Q: How does an antibody grip a surface that mixes greasy side chains, acidic ones and exposed backbone? That is the problem posed by this site on a DUF2188 domain-containing protein from Pseudomonadota.

The target: MRRVQQPMEQQQRSKNTTLIVLAAFKRGEDGDLRPAFEAQQMPSKDDAVARAKLMSRGYAGVIAWKMPANPDEGEFGEPEVLWQHG

The starting antibody Fv: VH: QVQLQESGPGLVKPSQTLSLTCTVSAYSISDLYAWNWIRQHPGKGLEWIGYILYSGVTKYNPSLKSRVTISRDTSKNQFSLKLSSVTAADTAVYYCARIAVAFQPHSWGQGTTLTVSS VL: DIQMTQSPSSLSASVGDRVTITCRASQNVGSWLAWYQQKPGKVPKPLIYSASSLESGVPSRFSGSGSGTDFTLTISSLQPEDVATYFCHQFRRSPHTFGAGTKLELK

Modelled complex:
Amino acid sequence: MRRVQQPMEQQQRSKNTTLIVLAAFKRGEDGDLRPAFEAQQMPSKDDAVARAKLMSRGYAGVIAWKMPANPDEGEFGEPEVLWQHG
Amino acid sequence: QVQLQESGPGLVKPSQTLSLTCTVSAYSISDLYAWNWIRQHPGKGLEWIGYILYSGVTKYNPSLKSRVTISRDTSKNQFSLKLSSVTAADTAVYYCARIAVAFQPHSWGQGTTLTVSS
Amino acid sequence: DIQMTQSPSSLSASVGDRVTITCRASQNVGSWLAWYQQKPGKVPKPLIYSASSLESGVPSRFSGSGSGTDFTLTISSLQPEDVATYFCHQFRRSPHTFGAGTKLELK
């Protein structure tokens, strides 16, 4: 049995990971939506959704999303909304 | 709101190195997004020069990659462009920009004009 | 590299007309496309991000649609201040690339 050491290591060079992100928006003086704070990475989908729900009463808009990403290669997949309000 | 401001010389002589700095406020350049340099030659379209990601990874336009270095100083929340061996063909307006990942607006600096002249 | 082809390269329209500008990517860019408006001597002004999301301060007569390879910027009722050059920008993959632009003029 040959050493397999292994195609798995080479596959990991280009692997995707999942970004989970939370953002919130407020209305500016002109009525346009603007970031209330800048987008934040979250440790899990459940944390992002739970926090988005808690924040929704205090902001004009809130969105939690996830997406595939390979930041070491500068590649990002399509976002999927986990929860939003506004 | 995130704001970006370019700074650097307006005039550089041929064969010198152009050095530009983008100062970013109201968002850490280490948190997310790509931090880009883009230029526009007189009367022409836009050309992407390259970026530095929040992770520190850089990517450059293949047409320029032998002459370009993008770096950052996270303690000053700045990222910089060096373009070596400039010629008159490098005369352009240079912009820094945060290019959004999904559901976030883009933000551009005001631009700074570089003229390469003898 | 992903090539961005804009159509038309120029057009003339009257105030009140519906204006449509298209951008086609040579490869799938998903929703990673933006539109900019640029007037002579000015910085490109972001109009649309993520293919269809309106930037802050942009009038609601502007809209974006499409995904994948075919994208459209629409001005529902042209105004005089909309005279400009419009660019699309894919930012899905390095190197980022821009369309060559569409010059919009009043008739």
């Amino acid at each position: 049995m040959r050493r397999v050491q292994q195609p798995m290591e080479q596959q990991q060079r280009s692997k995707n990971t999942t970004l989970i992100v939370l953002a919130a928006f407020k209305r500016g003086e002109d009525g346009d939506l603007r970031p209330a704070f800048e987008a934040q990475q979250m440790p899990s989908k459940d944390d992002a959704v739970a926090r988005a729900k808690l924040m929704s009463r205090g902001y004009a808009g809130v969105i939690a999303w996830k997406m595939p990403a390979n930041p070491d290669e500068g590649e990002f997949g399509e976002p999927e909304v986990l929860w939003q309000h506004g | 709101q995130v704001q970006l401001q370019e700074s650097g010389p307006g005039l550089v002589k041929p064969s010198q190195t152009l050095s530009l700095t983008c100062t970013v406020s109201a968002y850490s350049i280490s948190d997310l997004y790509a931090w880009n340099w883009i230029r526009q030659h007189p009367g022409k379209g836009l050309e992407w020069i390259g970026y530095i990601l929040y992770s520190g990874v850089t990517k450059y336009n293949p047409s320029l990659k032998s002459r370009v270095t993008i770096s950052r100083d996270t303690s000053k929340n700045q990222f910089s462009l060096k373009l070596s061996s400039v010629t008159a063909a490098d005369t352009a307006v240079y912009y820094c920009a945060r290019i959004a990942v999904a559901f976030q607006p883009h933000s551009w600096g005001q631009g700074t004009t570089l003229t390469v002249s003898s | 590299d992903i090539q961005m082809t804009q159509s038309p390269s120029s057009l003339s329209a009257s105030v009140g007309d519906r204006v449509t500008i298209t951008c086609r990517a040579s490869q799938n860019v998903g929703s990673w496309l933006a539109w900019y408006q640029q007037k002579p001597g000015k910085v490109p002004k972001p109009l649309i991000y993520s293919a269809s999301s309106l930037e802050s301060g942009v009038p609601s007569r502007f809209s974006g649609s499409g995904s994948g390879t075919d994208f459209t910027l629409t001005i529902s009722s042209l105004q005089p201040e909309d005279v400009a050059t419009y660019f699309c920008h894919q930012f899905r993959r390095s190197p980022h690339t821009f369309g060559a632009g569409t010059k919009l003029e009043l008739k």

A: It has to cover the nonpolar groups while giving the polar ones partners to replace water. All structures and binding effects here are computed predictions, not experimental findings. Numbering is sequential along each chain, rather than by an antibody scheme.

Q: The first trial puts proline in place of heavy-chain Phe103. What happens to binding?

A: Predicted binding increases, making this the incumbent, the design that further substitutions build on. In CDR-H3, phenylalanine touches the target's Ile63, Trp65, Pro79 and Val81. Proline keeps only Trp65 and Pro79, so its advantage may lie in stiffening the loop.

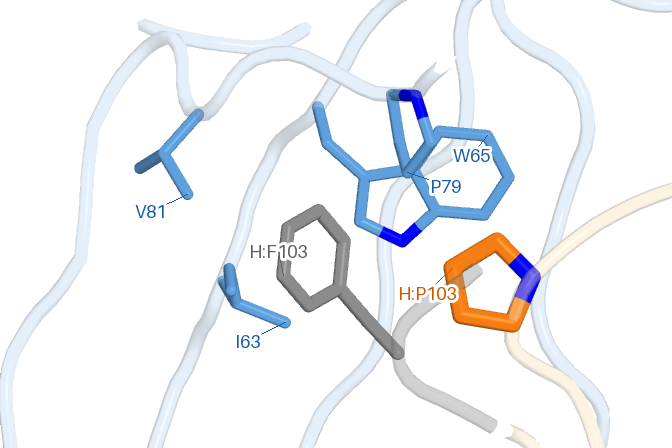
Proline (orange) in place of heavy-chain Phe103 (gray), with target Ile63, Trp65, Pro79 and Val81 (blue). Here and below, any dashes link polar atoms that lie close in one sampled model; the text counts only contacts that most of the models share.

Q: What happens to affinity with glutamate in place of heavy-chain Ser55?

A: Predicted affinity falls sharply. This CDR-H2 serine rests against target Pro71 and hydrogen-bonds to its backbone. The variant cannot be placed reliably, so repulsion from the target's nearby Asp72 is only a possibility.

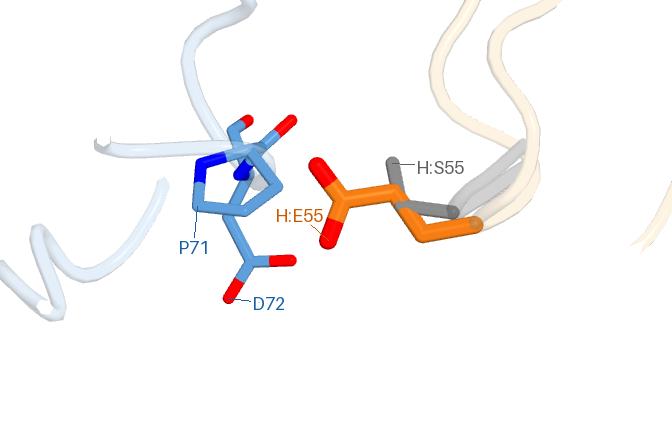
Glutamate in place of heavy-chain Ser55, overlaid on the earlier pose, with target Pro71 and Asp72.

Q: Would arginine in place of light-chain Trp32 strengthen the grip?

A: Yes, modelled binding strengthens, and this becomes the incumbent. The CDR-L1 tryptophan lies against target Met67 and Phe76 and hydrogen-bonds to Glu78. Arginine still touches Phe76 and bonds to the backbone of both Phe76 and Gly77, which plausibly suits its several hydrogen-bond donors. Light-chain Ser31 picks up Glu78, while heavy-chain Ser55 releases target Pro71.

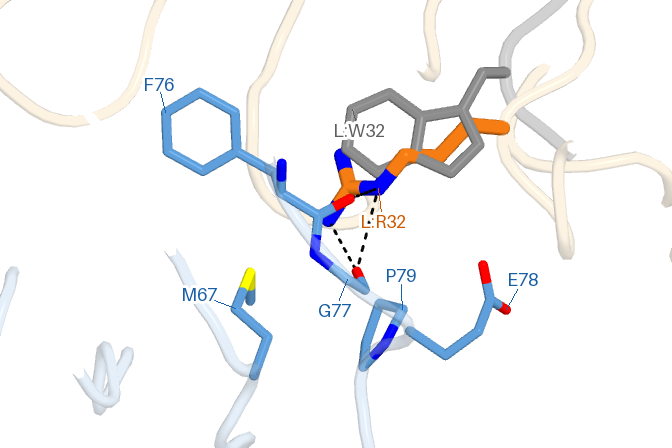
Arginine in place of light-chain Trp32, with target Met67, Phe76, Gly77 and Glu78.

Q: Is binding gained or reduced with alanine in place of heavy-chain Val101?

A: Greatly reduced, by prediction. Either CDR-H3 residue touches target Phe76, but neighbouring heavy-chain Ala102 loses target Val21. Alanine is probably too small to seat the loop.

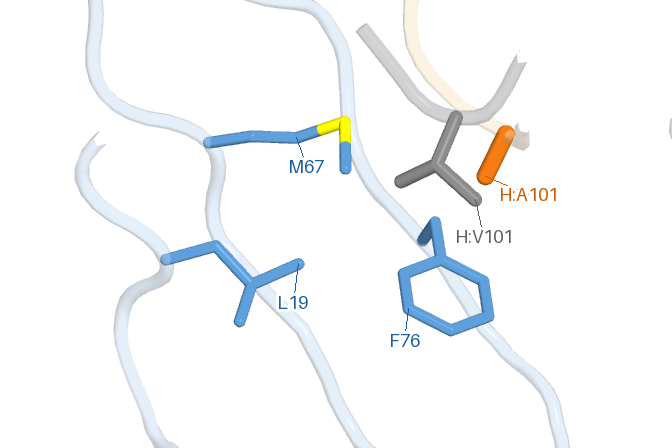
Alanine in place of heavy-chain Val101, with target Leu19, Met67 and Phe76.

Q: True or false: with phenylalanine in place of heavy-chain Asp31, the antibody binds less well than the incumbent.

A: True, it is predicted to bind less well. The CDR-H1 aspartate only grazes target Gln41, and the ring finds no lasting partner. Heavy-chain Gln104 also loses target Ala39.

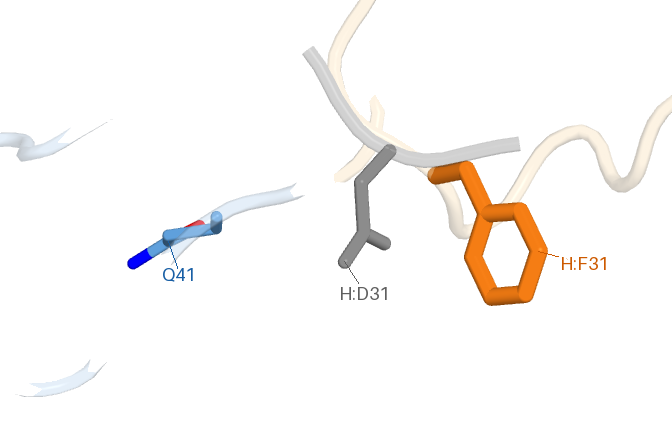
Phenylalanine in place of heavy-chain Asp31, with target Gln41.

Q: Is binding diminished with phenylalanine in place of heavy-chain Tyr27?

A: No, computed binding is about the same, so the incumbent stays. Both CDR-H1 rings lean on target Glu38, suggesting the hydroxyl is dispensable.

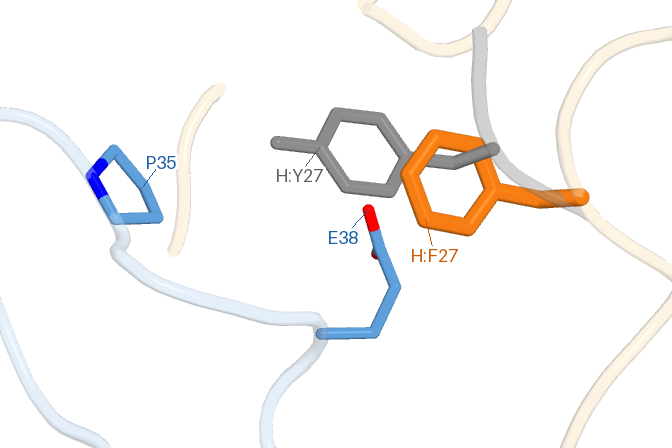
Phenylalanine in place of heavy-chain Tyr27, with target Pro35 and Glu38.

Q: Suppose isoleucine goes in place of heavy-chain Leu32. What happens?

A: Predicted binding stays roughly put, and leucine remains. Either isomer gives CDR-H1 a nonpolar contact with target Val21. A new contact between heavy-chain Tyr27 and target Phe37 brings no evident benefit.

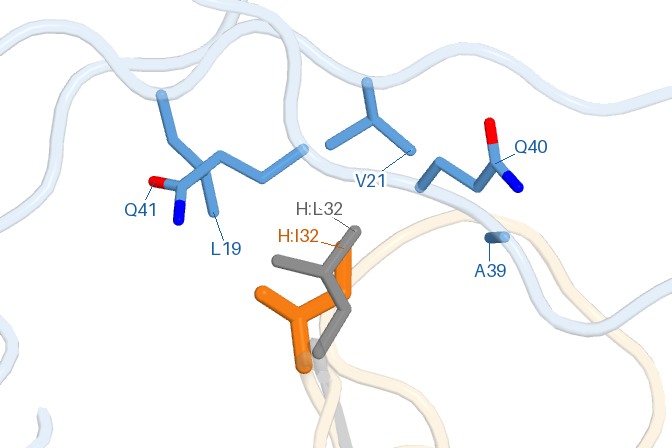
Isoleucine in place of heavy-chain Leu32, with target Val21, Ala39, Gln40 and Gln41.

Q: How does affinity respond to aspartate in place of heavy-chain Ser30?

A: Modelled affinity holds about steady, and serine stays. Neither residue makes a persistent target contact from this CDR-H1 position.

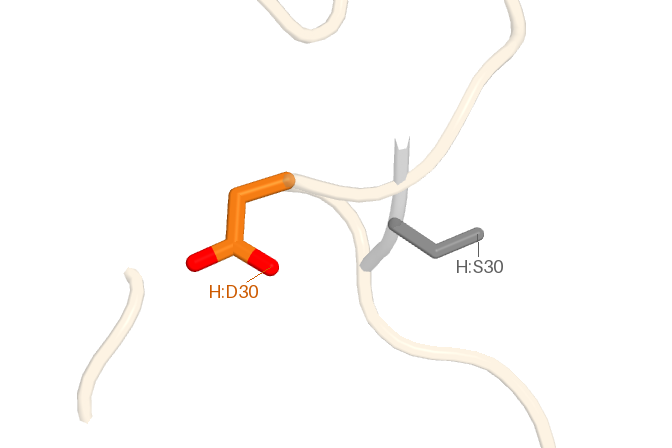
Aspartate in place of heavy-chain Ser30, with the earlier binder overlaid on the new pose.

Q: Would tyrosine in place of heavy-chain Arg98 tighten binding?

A: No, it weakens the predicted grip. Arginine forms a salt bridge from CDR-H3 to target Glu38, which neutral tyrosine cannot replace. Heavy-chain Ala102 and Gln104 also lose target Val21 and Ala39.

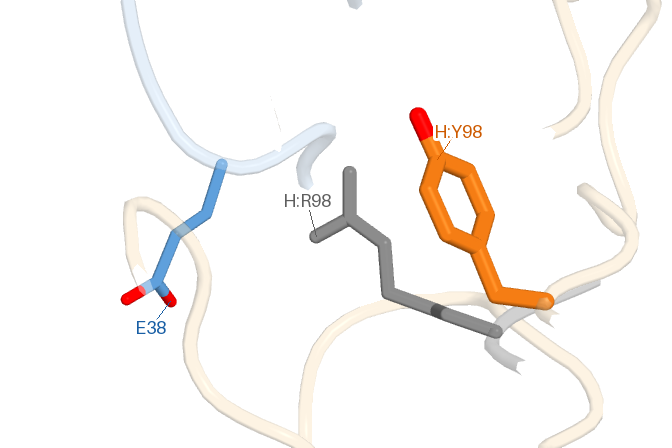
Tyrosine in place of heavy-chain Arg98, with target Glu38.

Q: Is binding gained or reduced with methionine in place of light-chain Gly30?

A: Reduced, in the model. This CDR-L1 glycine merely brushes target Glu78, whereas methionine lies against Gly77 and Glu78. However, light-chain Ser31 loses its backbone's hydrogen bond to Glu78, and light-chain Arg32 its bond to target Phe76. The added contact seems not to repay those losses.

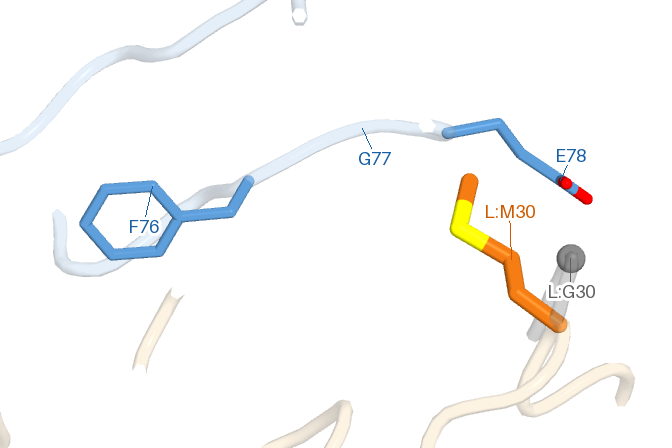
Methionine in place of light-chain Gly30, with target Phe76, Gly77 and Glu78.

Q: True or false: leucine in place of heavy-chain Pro103 weakens binding.

A: True, by prediction. Leucine keeps target Trp65 and Pro79, but adjacent CDR-H3 residues lose target Val21 and Ala39, and light-chain Arg93 loses its salt bridge to target Glu75. This again suggests that proline shapes the loop.

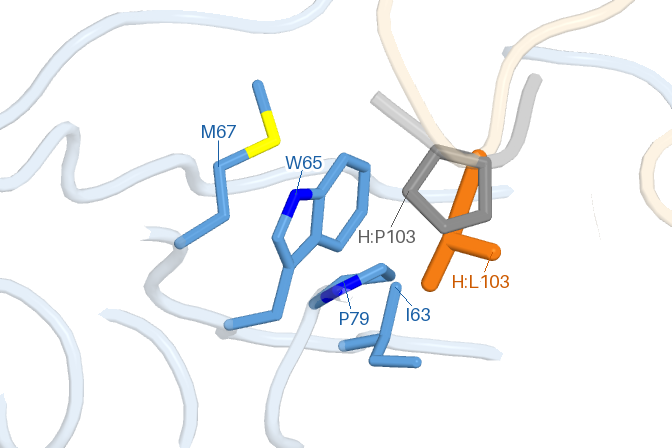
Leucine in place of heavy-chain Pro103, with target Trp65 and Pro79.

Q: Is binding diminished with valine in place of light-chain Arg32?

A: Yes, predicted binding is greatly diminished. Valine touches target Phe76, but its side chain cannot hydrogen-bond to the backbone there or at Gly77. Heavy-chain contacts also shift, with both gains and losses.

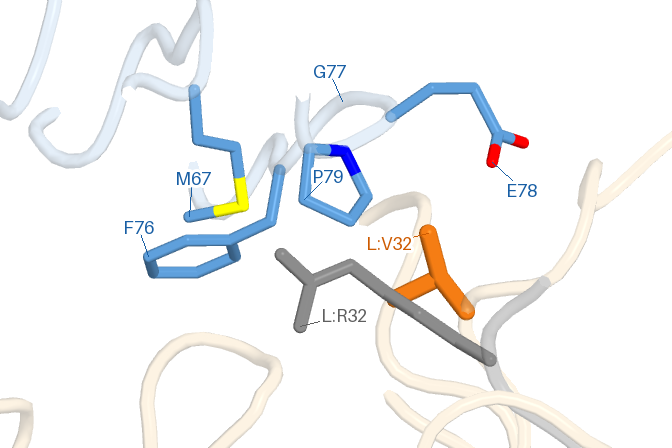
Valine in place of light-chain Arg32, with target Phe76 and Gly77.

Q: What happens to binding with leucine in place of heavy-chain Ala34?

A: Computed binding increases, giving a new incumbent. Alanine has no stable target contact from this CDR-H1 position, while leucine reaches target Phe76, probably burying more of its ring. Heavy-chain Tyr33 gains contact with target Glu38 and a hydrogen bond to Ala39's backbone, although heavy-chain Tyr27 and Leu53 lose Glu38 and Phe76.

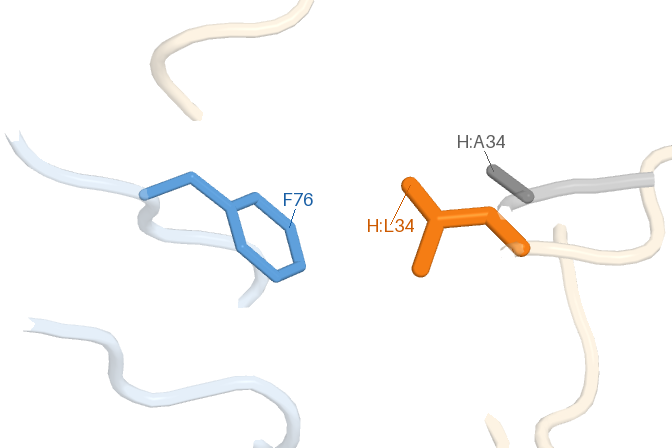
Leucine in place of heavy-chain Ala34, with target Phe76.

Q: What happens to affinity with tyrosine in place of heavy-chain Val101?

A: Predicted affinity falls steeply. Both residues touch target Leu19, Met67 and Phe76, but heavy-chain Tyr33 loses its new contacts, and heavy-chain Asp31 approaches the like-charged target Glu38. The bulkier ring may push the interface out of alignment.

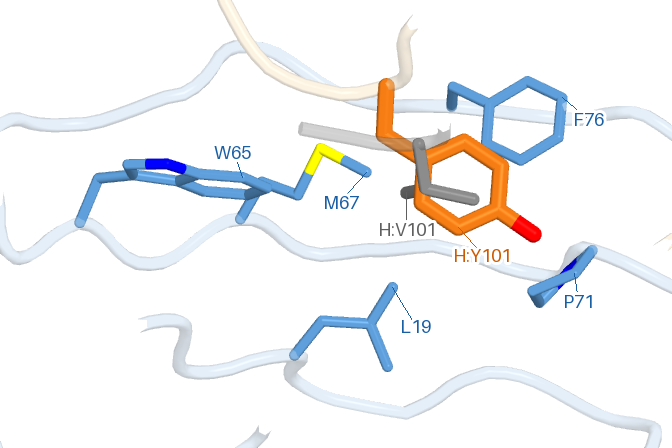
Tyrosine in place of heavy-chain Val101, with target Leu19, Met67 and Phe76.

Q: Would valine in place of heavy-chain Ser28 strengthen the grip?

A: No, expected binding stays roughly where it is, and serine is kept. CDR-H1 trades a hydrogen bond to target Glu38 for simple packing. Heavy-chain Tyr33 now bonds to that glutamate, perhaps compensating.

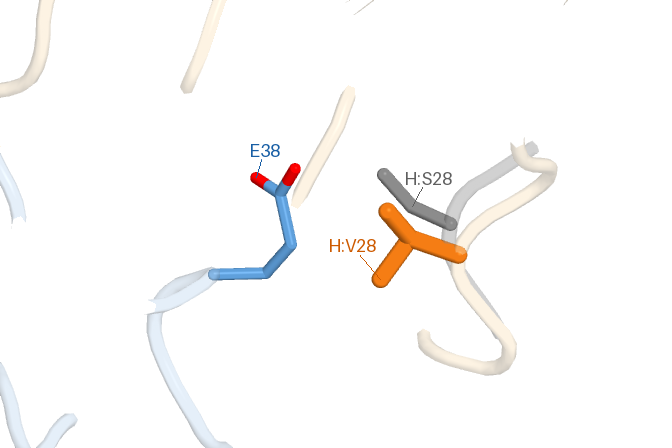
Valine in place of heavy-chain Ser28, with target Glu38.

Q: Is binding gained or reduced with aspartate in place of light-chain Ser94?

A: Reduced, as modelled. This CDR-L3 position still touches target Gly74, but the hydrogen bond between their backbones disappears, and heavy-chain Tyr51 and Leu53 lose target Pro71. Negative charge may be unwelcome near the target's Glu73 and Glu75.

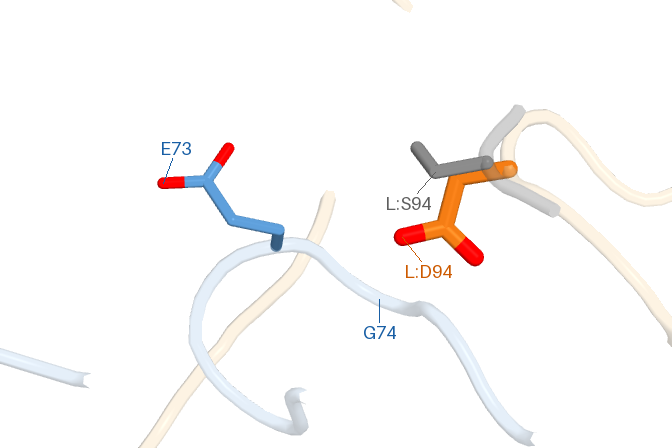
Aspartate in place of light-chain Ser94, with target Glu73 and Gly74.

Q: True or false: with tyrosine in place of light-chain Arg32, binding falls short of the incumbent's.

A: True, predicted binding is far weaker. Tyrosine keeps the contact with target Phe76 and the bond to Gly77, but loses the bond to Phe76's backbone. The heavy-chain CDR-H3 also loses target Val21, Pro35 and Pro79. Arginine's reach to both backbone sites, and perhaps its charge, appear to matter.

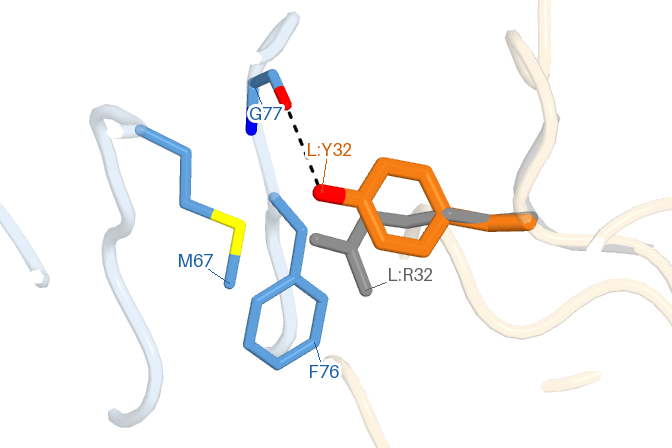
Tyrosine in place of light-chain Arg32, with the earlier binder overlaid on the new pose beside target Met67, Phe76 and Gly77.

Q: Which design comes out best?

A: The one carrying heavy-chain Leu34 and Pro103 with light-chain Arg32, predicted to bind far better than the starting antibody.

Its sequence: VH: QVQLQESGPGLVKPSQTLSLTCTVSAYSISDLYLWNWIRQHPGKGLEWIGYILYSGVTKYNPSLKSRVTISRDTSKNQFSLKLSSVTAADTAVYYCARIAVAPQPHSWGQGTTLTVSS VL: DIQMTQSPSSLSASVGDRVTITCRASQNVGSRLAWYQQKPGKVPKPLIYSASSLESGVPSRFSGSGSGTDFTLTISSLQPEDVATYFCHQFRRSPHTFGAGTKLELK

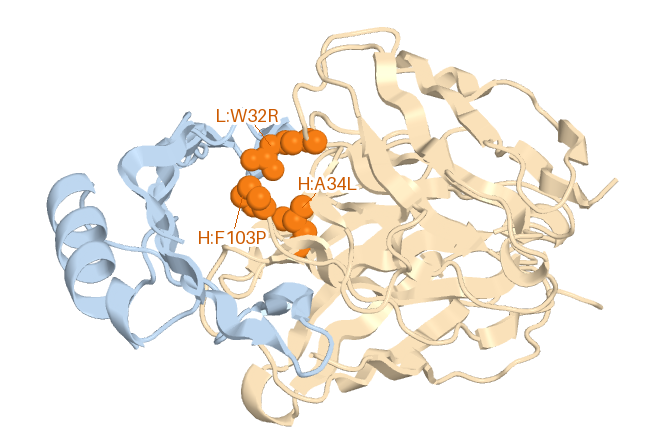
The final complex, with the target pale blue, the binder pale orange and the substituted side chains as orange spheres.

Q: What does this target want from a binder?

A: The predictions favor medium-sized aliphatic side chains around target Phe76, namely heavy-chain Leu34 and Val101, and a rigid heavy-chain Pro103 against target Trp65 and Pro79. They also favor hydrogen bonds to the target's backbone, from light-chain Arg32 to Phe76 and Gly77 and from light-chain Ser94 to Gly74, plus positive heavy-chain Arg98 opposite target Glu38.

Heavy-chain positions 27, 28, 30 and 32 tolerate the modest changes tried. The predictions argue against shrinking or enlarging heavy-chain Val101, replacing either arginine, adding bulk at light-chain Gly30 or heavy-chain Asp31, and putting acids at heavy-chain Ser55 or light-chain Ser94, beside an already acidic stretch of the target.